Mutating a nanobody against a STAS domain-containing protein from Kitasatospora

Target sequence: MSAPSEFPRRSTRPGAPLLRVTSTTIPGSAAIIHVHGDVDQDTRRALDEALAEAIVDRPPLLVVDLAGLGFCYSVCLNTLLSARRDANAAGTRMALAAVTPQALRVLKLTETDRLFTLHDSVHAALDGESDRPTG

Starting nanobody, numbered sequentially rather than by an antibody scheme: QVQLQESGGGLVQAGGSLRLSCAASGSISNILLTGWYRQAPGKEREFVAAISSSGSTDYADSVKGRFTISRDNAKNTVYLQMNSLKPEDTAVYYCAVLTLGIEIDDYWGQGTQVTVSS

Predicted starting complex, target first:
């Protein structure tokens, strides 16, 4: 049977959740959102909600840890761009940490990488951003 | 509303070449990126190559030097020239585009089979 007109989602990870999102809070300093798995139309709600919740408290810094990110395409980009807009409106600085080769490729080829502050790791993001005043 | 028509897949012996085509039609003026992805049975999907609207290209390490992505703007068609094919290149190859309207959208082809025999 041929594949449908859209790219098939990962079919080989039995029993595992397709996307897992966890958070770490450093009070008064940063919220860190850890992403594991694919961000697509079926999985995006967990990430949307975690990012929105992180921004509600208006931390000085939001770090999105993408080390565990699987597939990132249109839905992932839209989610990150929406969070960027919401963080900016809240006065929260936003950084992406440990962007995977696949996601970085998409960011660079679409020229959206320049809209984000990128760091090699969560640790680097915390060091580089935590002492800077907003805007 | 982008329609993609892939072609050029088939059976080839190791060391041979194939050229895949991805013809885009519909609302094509806002395409940001066209890429090729592949998936072999029992494996996760894998990036192969992409070309941006500005002409910038990128390739997976496994295909660098063997595959070349290019675009013919007059035909709204993106090509993947695959040389020095190996059995591990066997997969269904998918064309995908990213478009920018109000949001970023993606569109995917149906896939074309490439089989490389030893």
């Amino acid at each position: 049977m041929s594949a449908p007109s859209e790219f098939p989602r990962r079919s080989t990870r039995p029993g595992a959740p397709l996307l897992r999102v966890t958070s770490t809070t450093i009070p008064g300093s940063a919220a860190i959102i850890h992403v594991h798995g694919d961000v697509d139309q079926d999985t995006r709600r967990a990430l949307d909600e975690a990012l929105a919740e992180a921004i509600v408290d208006r931390p000085p810094l939001l770090v999105v840890d993408l080390a565990g990110l699987g597939f990132c395409y249109s839905v992932c980009l839209n989610t990150l761009l929406s969070a960027r807009r919401d963080a900016n409106a809240a006065g929260t600085r936003m950084a992406l940490a440990a962007v995977t080769p696949q996601a970085l490729r998409v960011l660079k080829l679409t020229e959206t990488d320049r809209l984000f502050t990128l760091h090699d790791s969560v640790h680097a993001a915390l060091d580089g951003e935590s002492d800077r005043p907003t805007g | 509303q982008v329609q993609l028509q892939e072609s050029g897949g088939g059976l080839v012996q190791a060391g041979g070449s194939l050229r895949l085509s991805c013809a885009a039609s519909g609302s094509i003026s806002n395409i940001l990126l066209t890429g090729w992805y592949r998936q072999a049975p029992g494996k996760e999907r894998e990036f192969v190559a992409a070309i941006s609207s500005s002409g910038s290209t990128d390739y997976a390490d496994s295909v660098k030097g063997r595959f070349t992505i290019s675009r013919d703007n007059a035909k709204n068609t993106v090509y993947l020239q695959m040389n020095s094919l190996k059995p591990e290149d066997t997969a269904v190859y998918y064309c995908a585009v990213l478009t920018l309207g109000i949001e970023i959208d993606d569109y995917w082809g149906q896939g074309t089979q490439v089989t490389v025999s030893s």

All structures and binding effects here are model predictions, and experiments might show something different.

1. Problem: How is binding affected by Leu98Trp in the binder's CDR3? Solution: Very negatively, the prediction says. Leu98 rests against target Tyr73 and Ser74. Tryptophan also reaches target Leu77 and Val106, but the binder shifts, and its framework residues Tyr37 and Arg45 lose contacts with target Tyr73, Pro8 and Phe71. The large ring probably makes room for itself at their expense. The starting design remains the current lead.

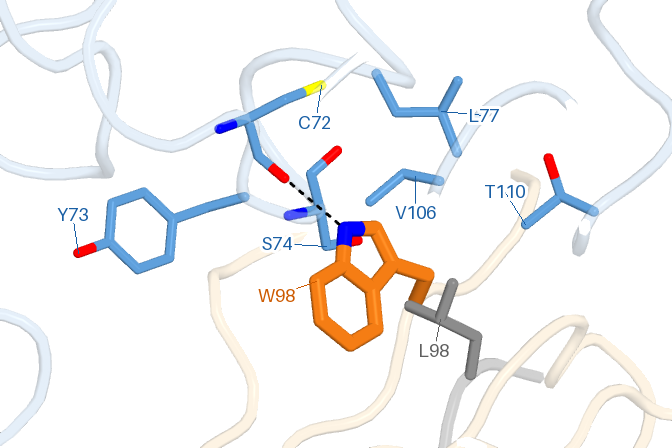
Leu98Trp near target Tyr73, Ser74, Leu77 and Val106, with the old side chain gray, the new one orange and target residues blue. Only one of the repeated predictions is pictured each time, with dashes for its possible hydrogen bonds; some don't hold up in repeat predictions, and the text doesn't count them.

2. Problem: Which better describes the CDR3 mutant Asp106Met, a stronger binder than the current lead or a weaker one? Solution: A much weaker one, as modelled. Asp106 lies against target Tyr73 and Ser74 and hydrogen bonds to the serine. With methionine, the binder cannot be placed reliably, which suggests that this polar contact helps to position it.

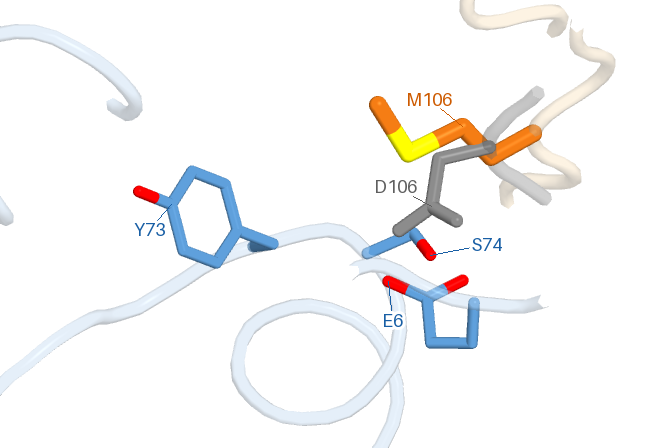
Asp106Met with target Glu6, Tyr73 and Ser74.

3. Problem: In which direction does Asp58Trp/Asp106Leu push binding? Solution: Steeply downward in the prediction. Binder Asp58, in CDR2, forms a salt bridge with target Arg105, while Asp106 bonds to target Ser74. Neither replacement has a carboxylate to continue these interactions, and no dependable complex emerges. This mutant alone cannot show how the damage is shared.

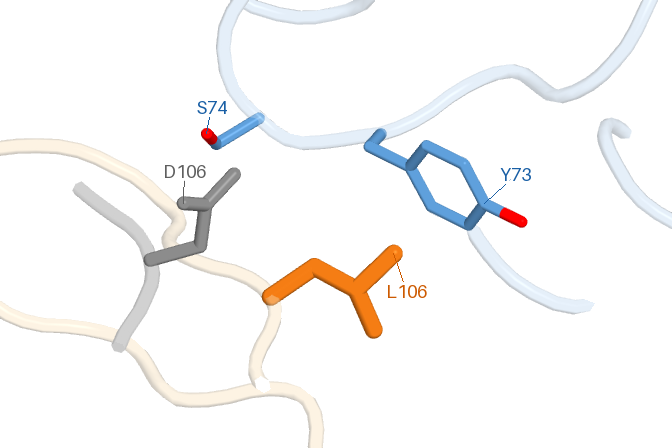
The Asp106Leu mutation beside target Tyr73 and Ser74.

4. Problem: If you try Ser56Leu/Ile102Val, what outcome for binding would you anticipate? Solution: A predicted improvement. In CDR2, Ser56 only grazes target Leu109, whereas leucine brushes Lys108 and Glu111 as well, and nearby binder Ser54 gains a hydrogen bond to that glutamate. CDR3 position 102 makes no lasting contact before or after. CDR2 is thus the likelier source of the gain, though neither mutation is tested alone. Both enter the current lead.

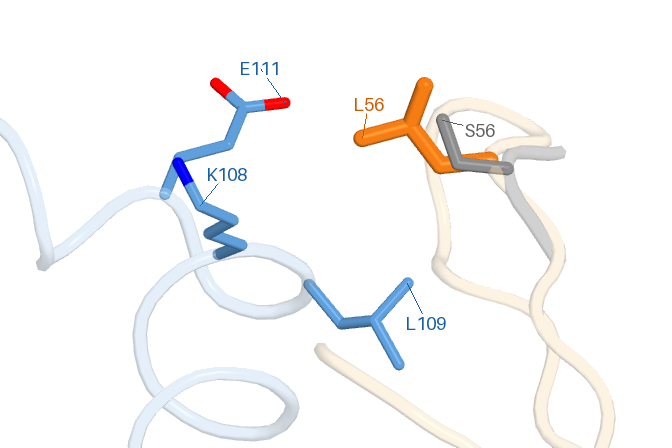
Ser56Leu with target Lys108, Leu109 and Glu111.

5. Problem: Would you expect Ser52Ile to loosen the binder's hold on the target? Solution: Yes, the modelled hold loosens greatly. Ser52, in CDR2, makes only light contact with target Leu109. Isoleucine might seem a natural partner for leucine, yet the mutant has no convincing bound arrangement. There may be too little room for a bulky, branched side chain.

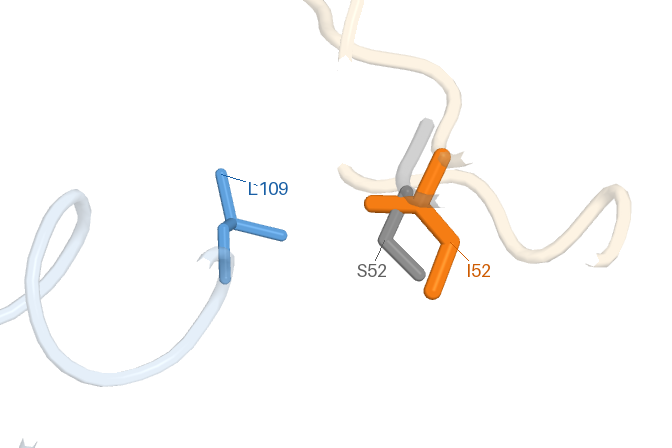
Ser52Ile beside target Leu109.

6. Problem: Would you expect Ser52Asp/Asp58Thr to destabilise the complex? Solution: Yes, it is predicted to be far less stable. The pair puts a charge near hydrophobic target Leu109 and removes the binder aspartate that touches this leucine and pairs with target Arg105. Moving the acid within CDR2 apparently fails to preserve its role, but without a trustworthy structure either mutation could be responsible.

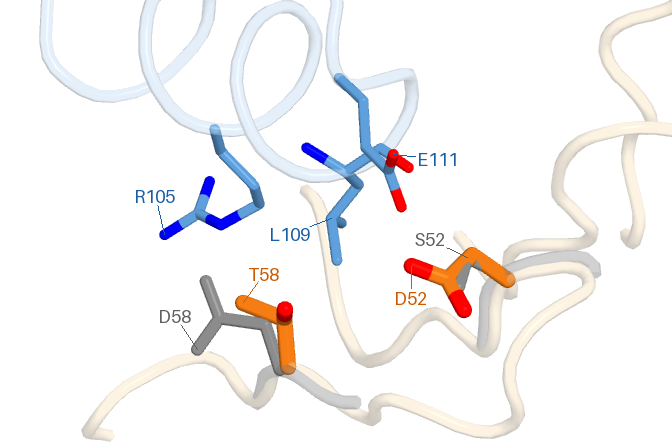
Ser52Asp/Asp58Thr laid onto the current lead's pose, with target Arg105, Leu109 and Glu111.

7. Problem: How is binding affected by Asp106Leu on its own? Solution: Predicted binding suffers badly. The binder's leucine gives up the aspartate's contacts with target Tyr73 and Ser74, hydrogen bond included, and meets target Glu6 instead. The binder moves, separating its Ala96 from target Tyr73 and its Trp108 from target Phe71. As with methionine, a hydrophobic side chain seems a poor substitute for a hydrogen bond acceptor.

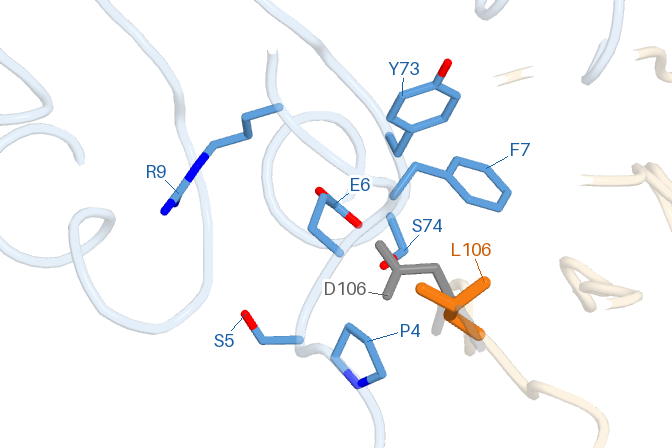
Asp106Leu with target Glu6, Phe7, Tyr73 and Ser74.

8. Problem: Is the Leu98Gln mutant a stronger or a weaker binder than the current lead? Solution: A far weaker one, by prediction. Glutamine still meets target Tyr73 and Ser74, but the binder settles differently. CDR3 gains hydrogen bonds to target Ser74, while its Glu103 loses one to target Asn78 and its Ile104 slides from target Leu77 onto Asn78. A polar amide probably suits this largely hydrophobic spot less well than leucine.

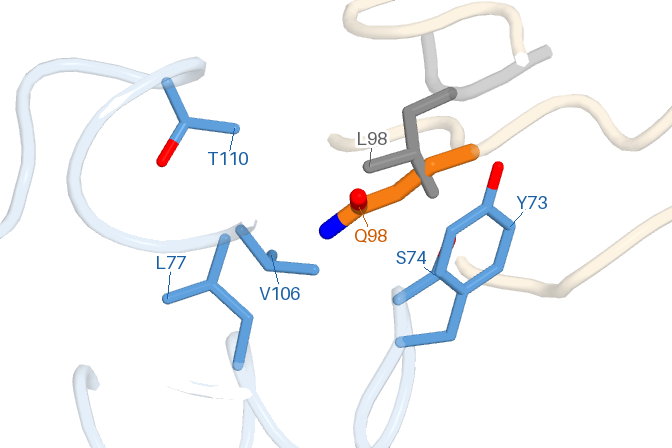
Leu98Gln among target Tyr73, Ser74, Leu77 and Val106.

9. Problem: In which direction does Ser52Ile/Leu98Asp push binding? Solution: Sharply downward, as computed. No reliable binding geometry is found. Ser52Ile, near target Leu109, is already damaging alone, so the aspartate's share is unknown. Still, replacing the leucine against target Tyr73 with a charged group would plausibly add a cost, since charges resist leaving water.

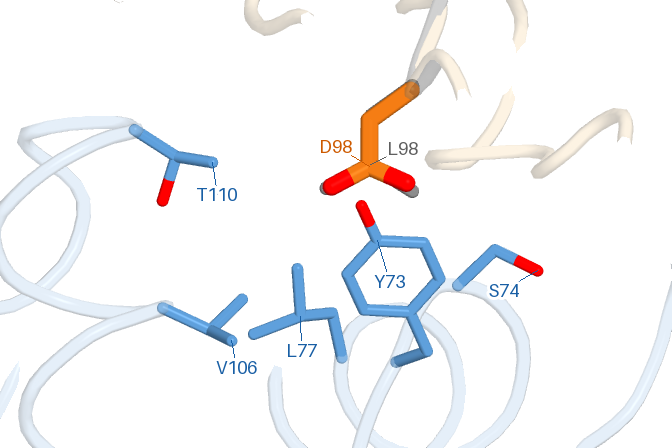
Leu98Asp laid onto the current lead's pose, near target Tyr73, Ser74 and Leu77.

10. Problem: What outcome for binding would you anticipate from Leu32Gly/Leu56Ile? Solution: A predicted decline. In CDR1, glycine loses the faint contact that Leu32 makes with target Thr110. In CDR2, isoleucine still skims target Leu109 and Glu111 but no longer reaches Lys108. These small losses, or the flexibility glycine adds to a loop, may explain the result, but the two mutations cannot be separated.

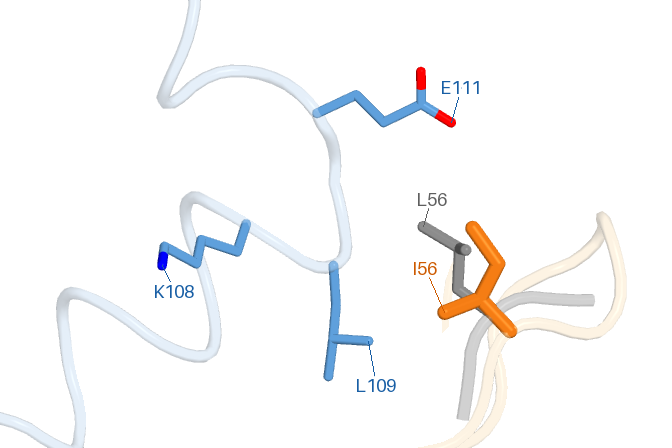
Leu56Ile with target Lys108, Leu109 and Glu111.

11. Problem: Would you expect Leu33Ile/Ser54Leu to loosen the binder's hold? Solution: Yes, the predicted hold is much looser. CDR1 position 33 keeps its contacts with target Leu109 and Thr110, but leucine at 54 cannot make the serine's hydrogen bond to target Glu111. Binder Tyr37 also loses a hydrogen bond to target Tyr73, although the Asp106 backbone gains one to target Ser74. Both the lost bonds and the altered branching at 33 could contribute.

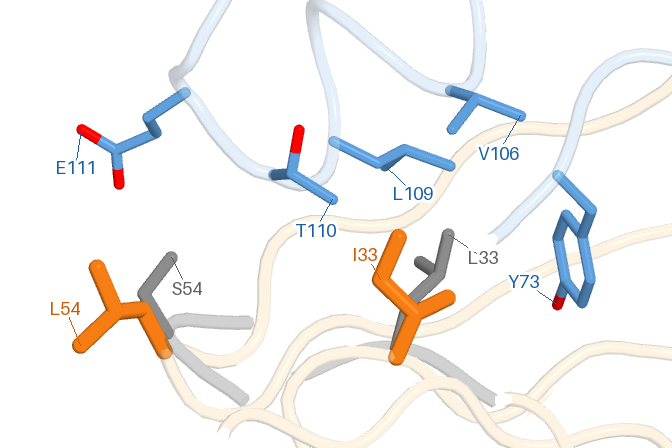
Leu33Ile/Ser54Leu with target Tyr73, Leu109, Thr110 and Glu111.

12. Problem: Would you expect Ser52Gly/Leu98Val to destabilise the complex? Solution: Yes, severely, according to the model. Glycine retains a glancing contact with target Leu109. The shorter valine keeps target Tyr73 but loses Ser74, whose backbone gains a hydrogen bond from binder Asp106. An underfilled space at 98 or a more flexible CDR2 may be to blame, though such modest contact changes hardly explain so large a drop.

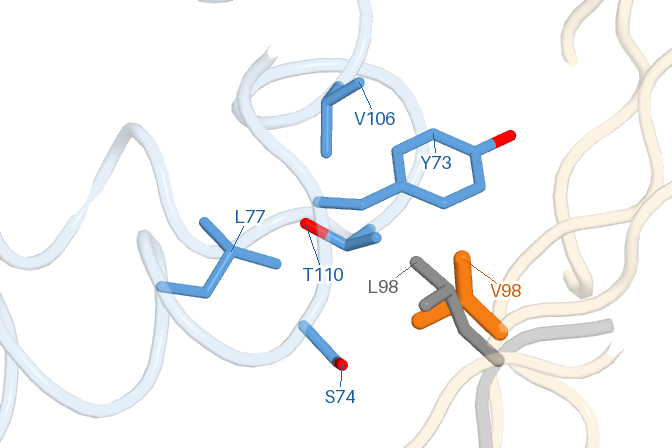
Leu98Val among target Tyr73, Ser74, Leu77 and Val106.

13. Problem: How is binding affected by Leu56Lys/Asp106Glu? Solution: It isn't, really, in the prediction. Lysine trades the leucine's light contacts for a hydrogen bond to the backbone of target Lys108. Glutamate stays against target Tyr73 and Ser74, bonding to both the serine's side chain and its backbone. Unlike methionine or leucine, it preserves the carboxylate, which probably explains why it is tolerated in this pair. Neither mutation is kept.

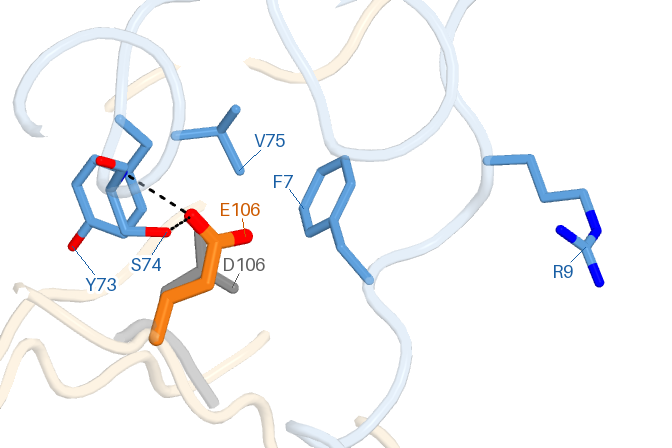
Asp106Glu with target Arg9, Tyr73, Ser74 and Val75.

14. Problem: Which better describes Asp58Val/Leu98Tyr, stronger than the current lead or weaker? Solution: Much weaker, as predicted. The mutant has no well-defined position on the target. Valine removes the salt bridge to target Arg105, and tyrosine may crowd the space beside target Tyr73, as tryptophan appears to do. Either could be enough.

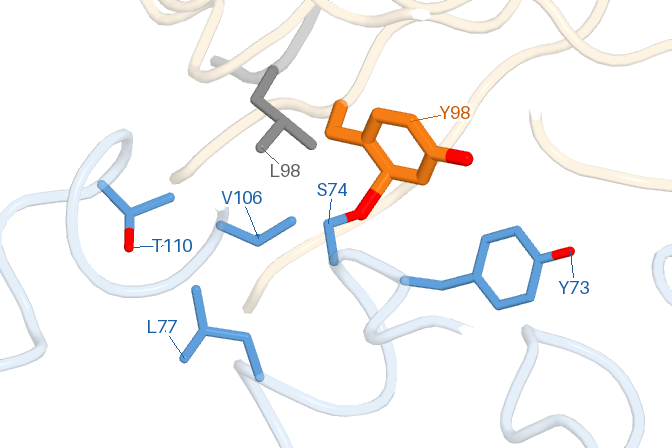
Leu98Tyr among target Tyr73, Ser74, Leu77 and Thr110.

15. Problem: In which direction does Glu103Ala in CDR3 push binding? Solution: Nowhere; predicted binding stays about level. Alanine loses the glutamate's packing and hydrogen bond with target Asn78, and the binder repositions. Some contacts go, including that of binder Ile104 with target Leu77, while binder Leu33 and Ala96 make new ones with target Tyr73. The glutamate's bond seems dispensable, perhaps because the gains offset it. The current lead keeps Glu103.

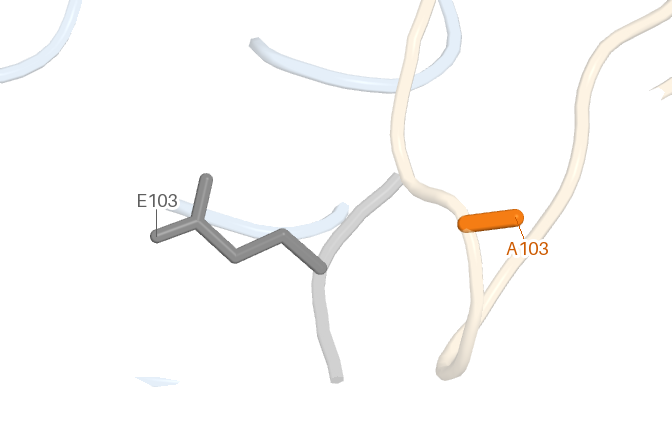
Glu103Ala with the earlier binder laid onto the new pose and no target residue near enough to draw.

16. Problem: If you try Ala96Ser, what outcome for binding would you anticipate? Solution: An improvement in computed binding. At the base of CDR3, Ala96 sits against target Tyr73. Serine preserves that contact and adds a hydrogen bond to the tyrosine, while binder Tyr37 loses its own. A small hydroxyl-bearing side chain may be the better-placed partner. Ala96Ser joins the current lead.

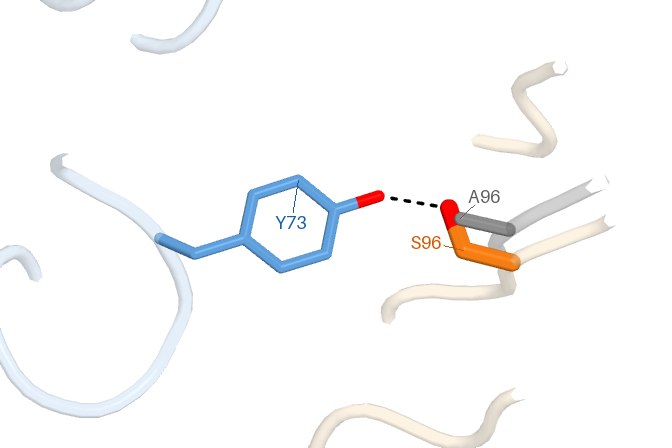
Ala96Ser beside target Tyr73.

17. Problem: Would you expect Ile104Phe in CDR3 to loosen the binder's hold? Solution: No, it is predicted to tighten it. Isoleucine touches target Ser74 and Leu77, and its backbone hydrogen bonds to target Asn78. Phenylalanine keeps all this and spreads across target Asn78, Leu81, Thr110 and Thr112. Binder Asp106 also gains a bond to the backbone of target Ser74. The ring probably covers a partly hydrophobic patch between helices that isoleucine cannot span. Ile104Phe is carried forward.

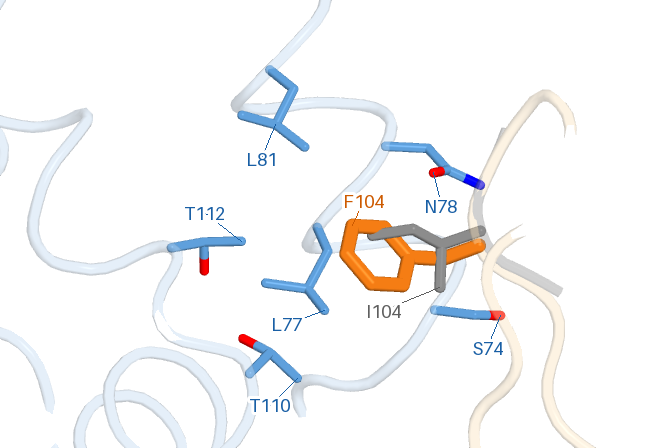
Ile104Phe with target Ser74, Leu77, Asn78, Leu81, Thr110 and Thr112.

18. Problem: Would you expect Asp105Ser in CDR3 to destabilise the complex? Solution: No, predicted stability is essentially unchanged. Aspartate and serine alike only brush target Ser74, so this charge seems to contribute little, in contrast to neighbouring binder Asp106. The mutation is not adopted.

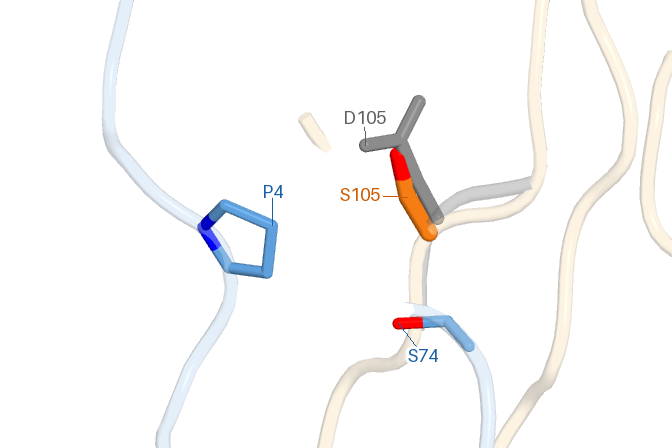
Asp105Ser with target Pro4 and Ser74.

The best design overall is Ser56Leu/Ala96Ser/Ile102Val/Ile104Phe. It is predicted to bind far better than the starting nanobody, and its interface is modelled with confidence.

Final sequence: QVQLQESGGGLVQAGGSLRLSCAASGSISNILLTGWYRQAPGKEREFVAAISSSGLTDYADSVKGRFTISRDNAKNTVYLQMNSLKPEDTAVYYCSVLTLGVEFDDYWGQGTQVTVSS

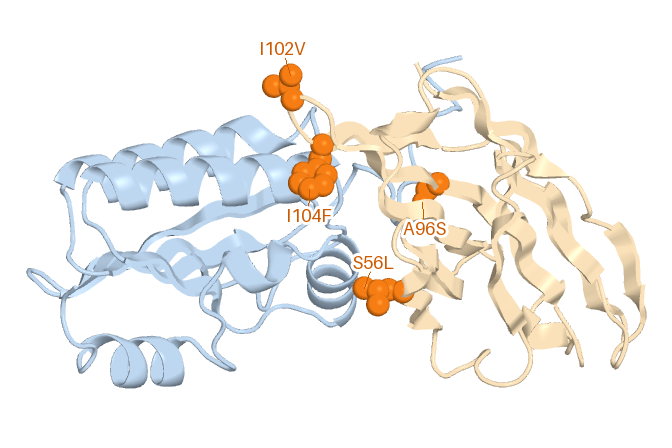
The final complex, with the target pale blue, the binder pale orange and the side chains of Ser56Leu/Ala96Ser/Ile102Val/Ile104Phe as orange spheres.

The predictions favor a binder whose CDR3 fits closely around target Tyr73 and Ser74, with a small hydrogen-bonding serine at 96, leucine at 98 and an acidic side chain at 106. Phenylalanine at 104 extends this core toward target Leu77, Leu81 and Thr110. The framework, never mutated here, adds Tyr37, Arg45 and Trp108 around target Phe71. In CDR2, the favored design pairs Asp58 with target Arg105, keeps serines at 52 and 54, and sets Leu56 against target Glu111, although only position 52 is tested alone.

Binder positions 103 and 105 appear more forgiving. The changes the predictions argue against are hydrophobic replacements at 106, bulky or polar ones at 98, added bulk at 52 and, less certainly, a shorter side chain at 98 or loss of the acid at 58.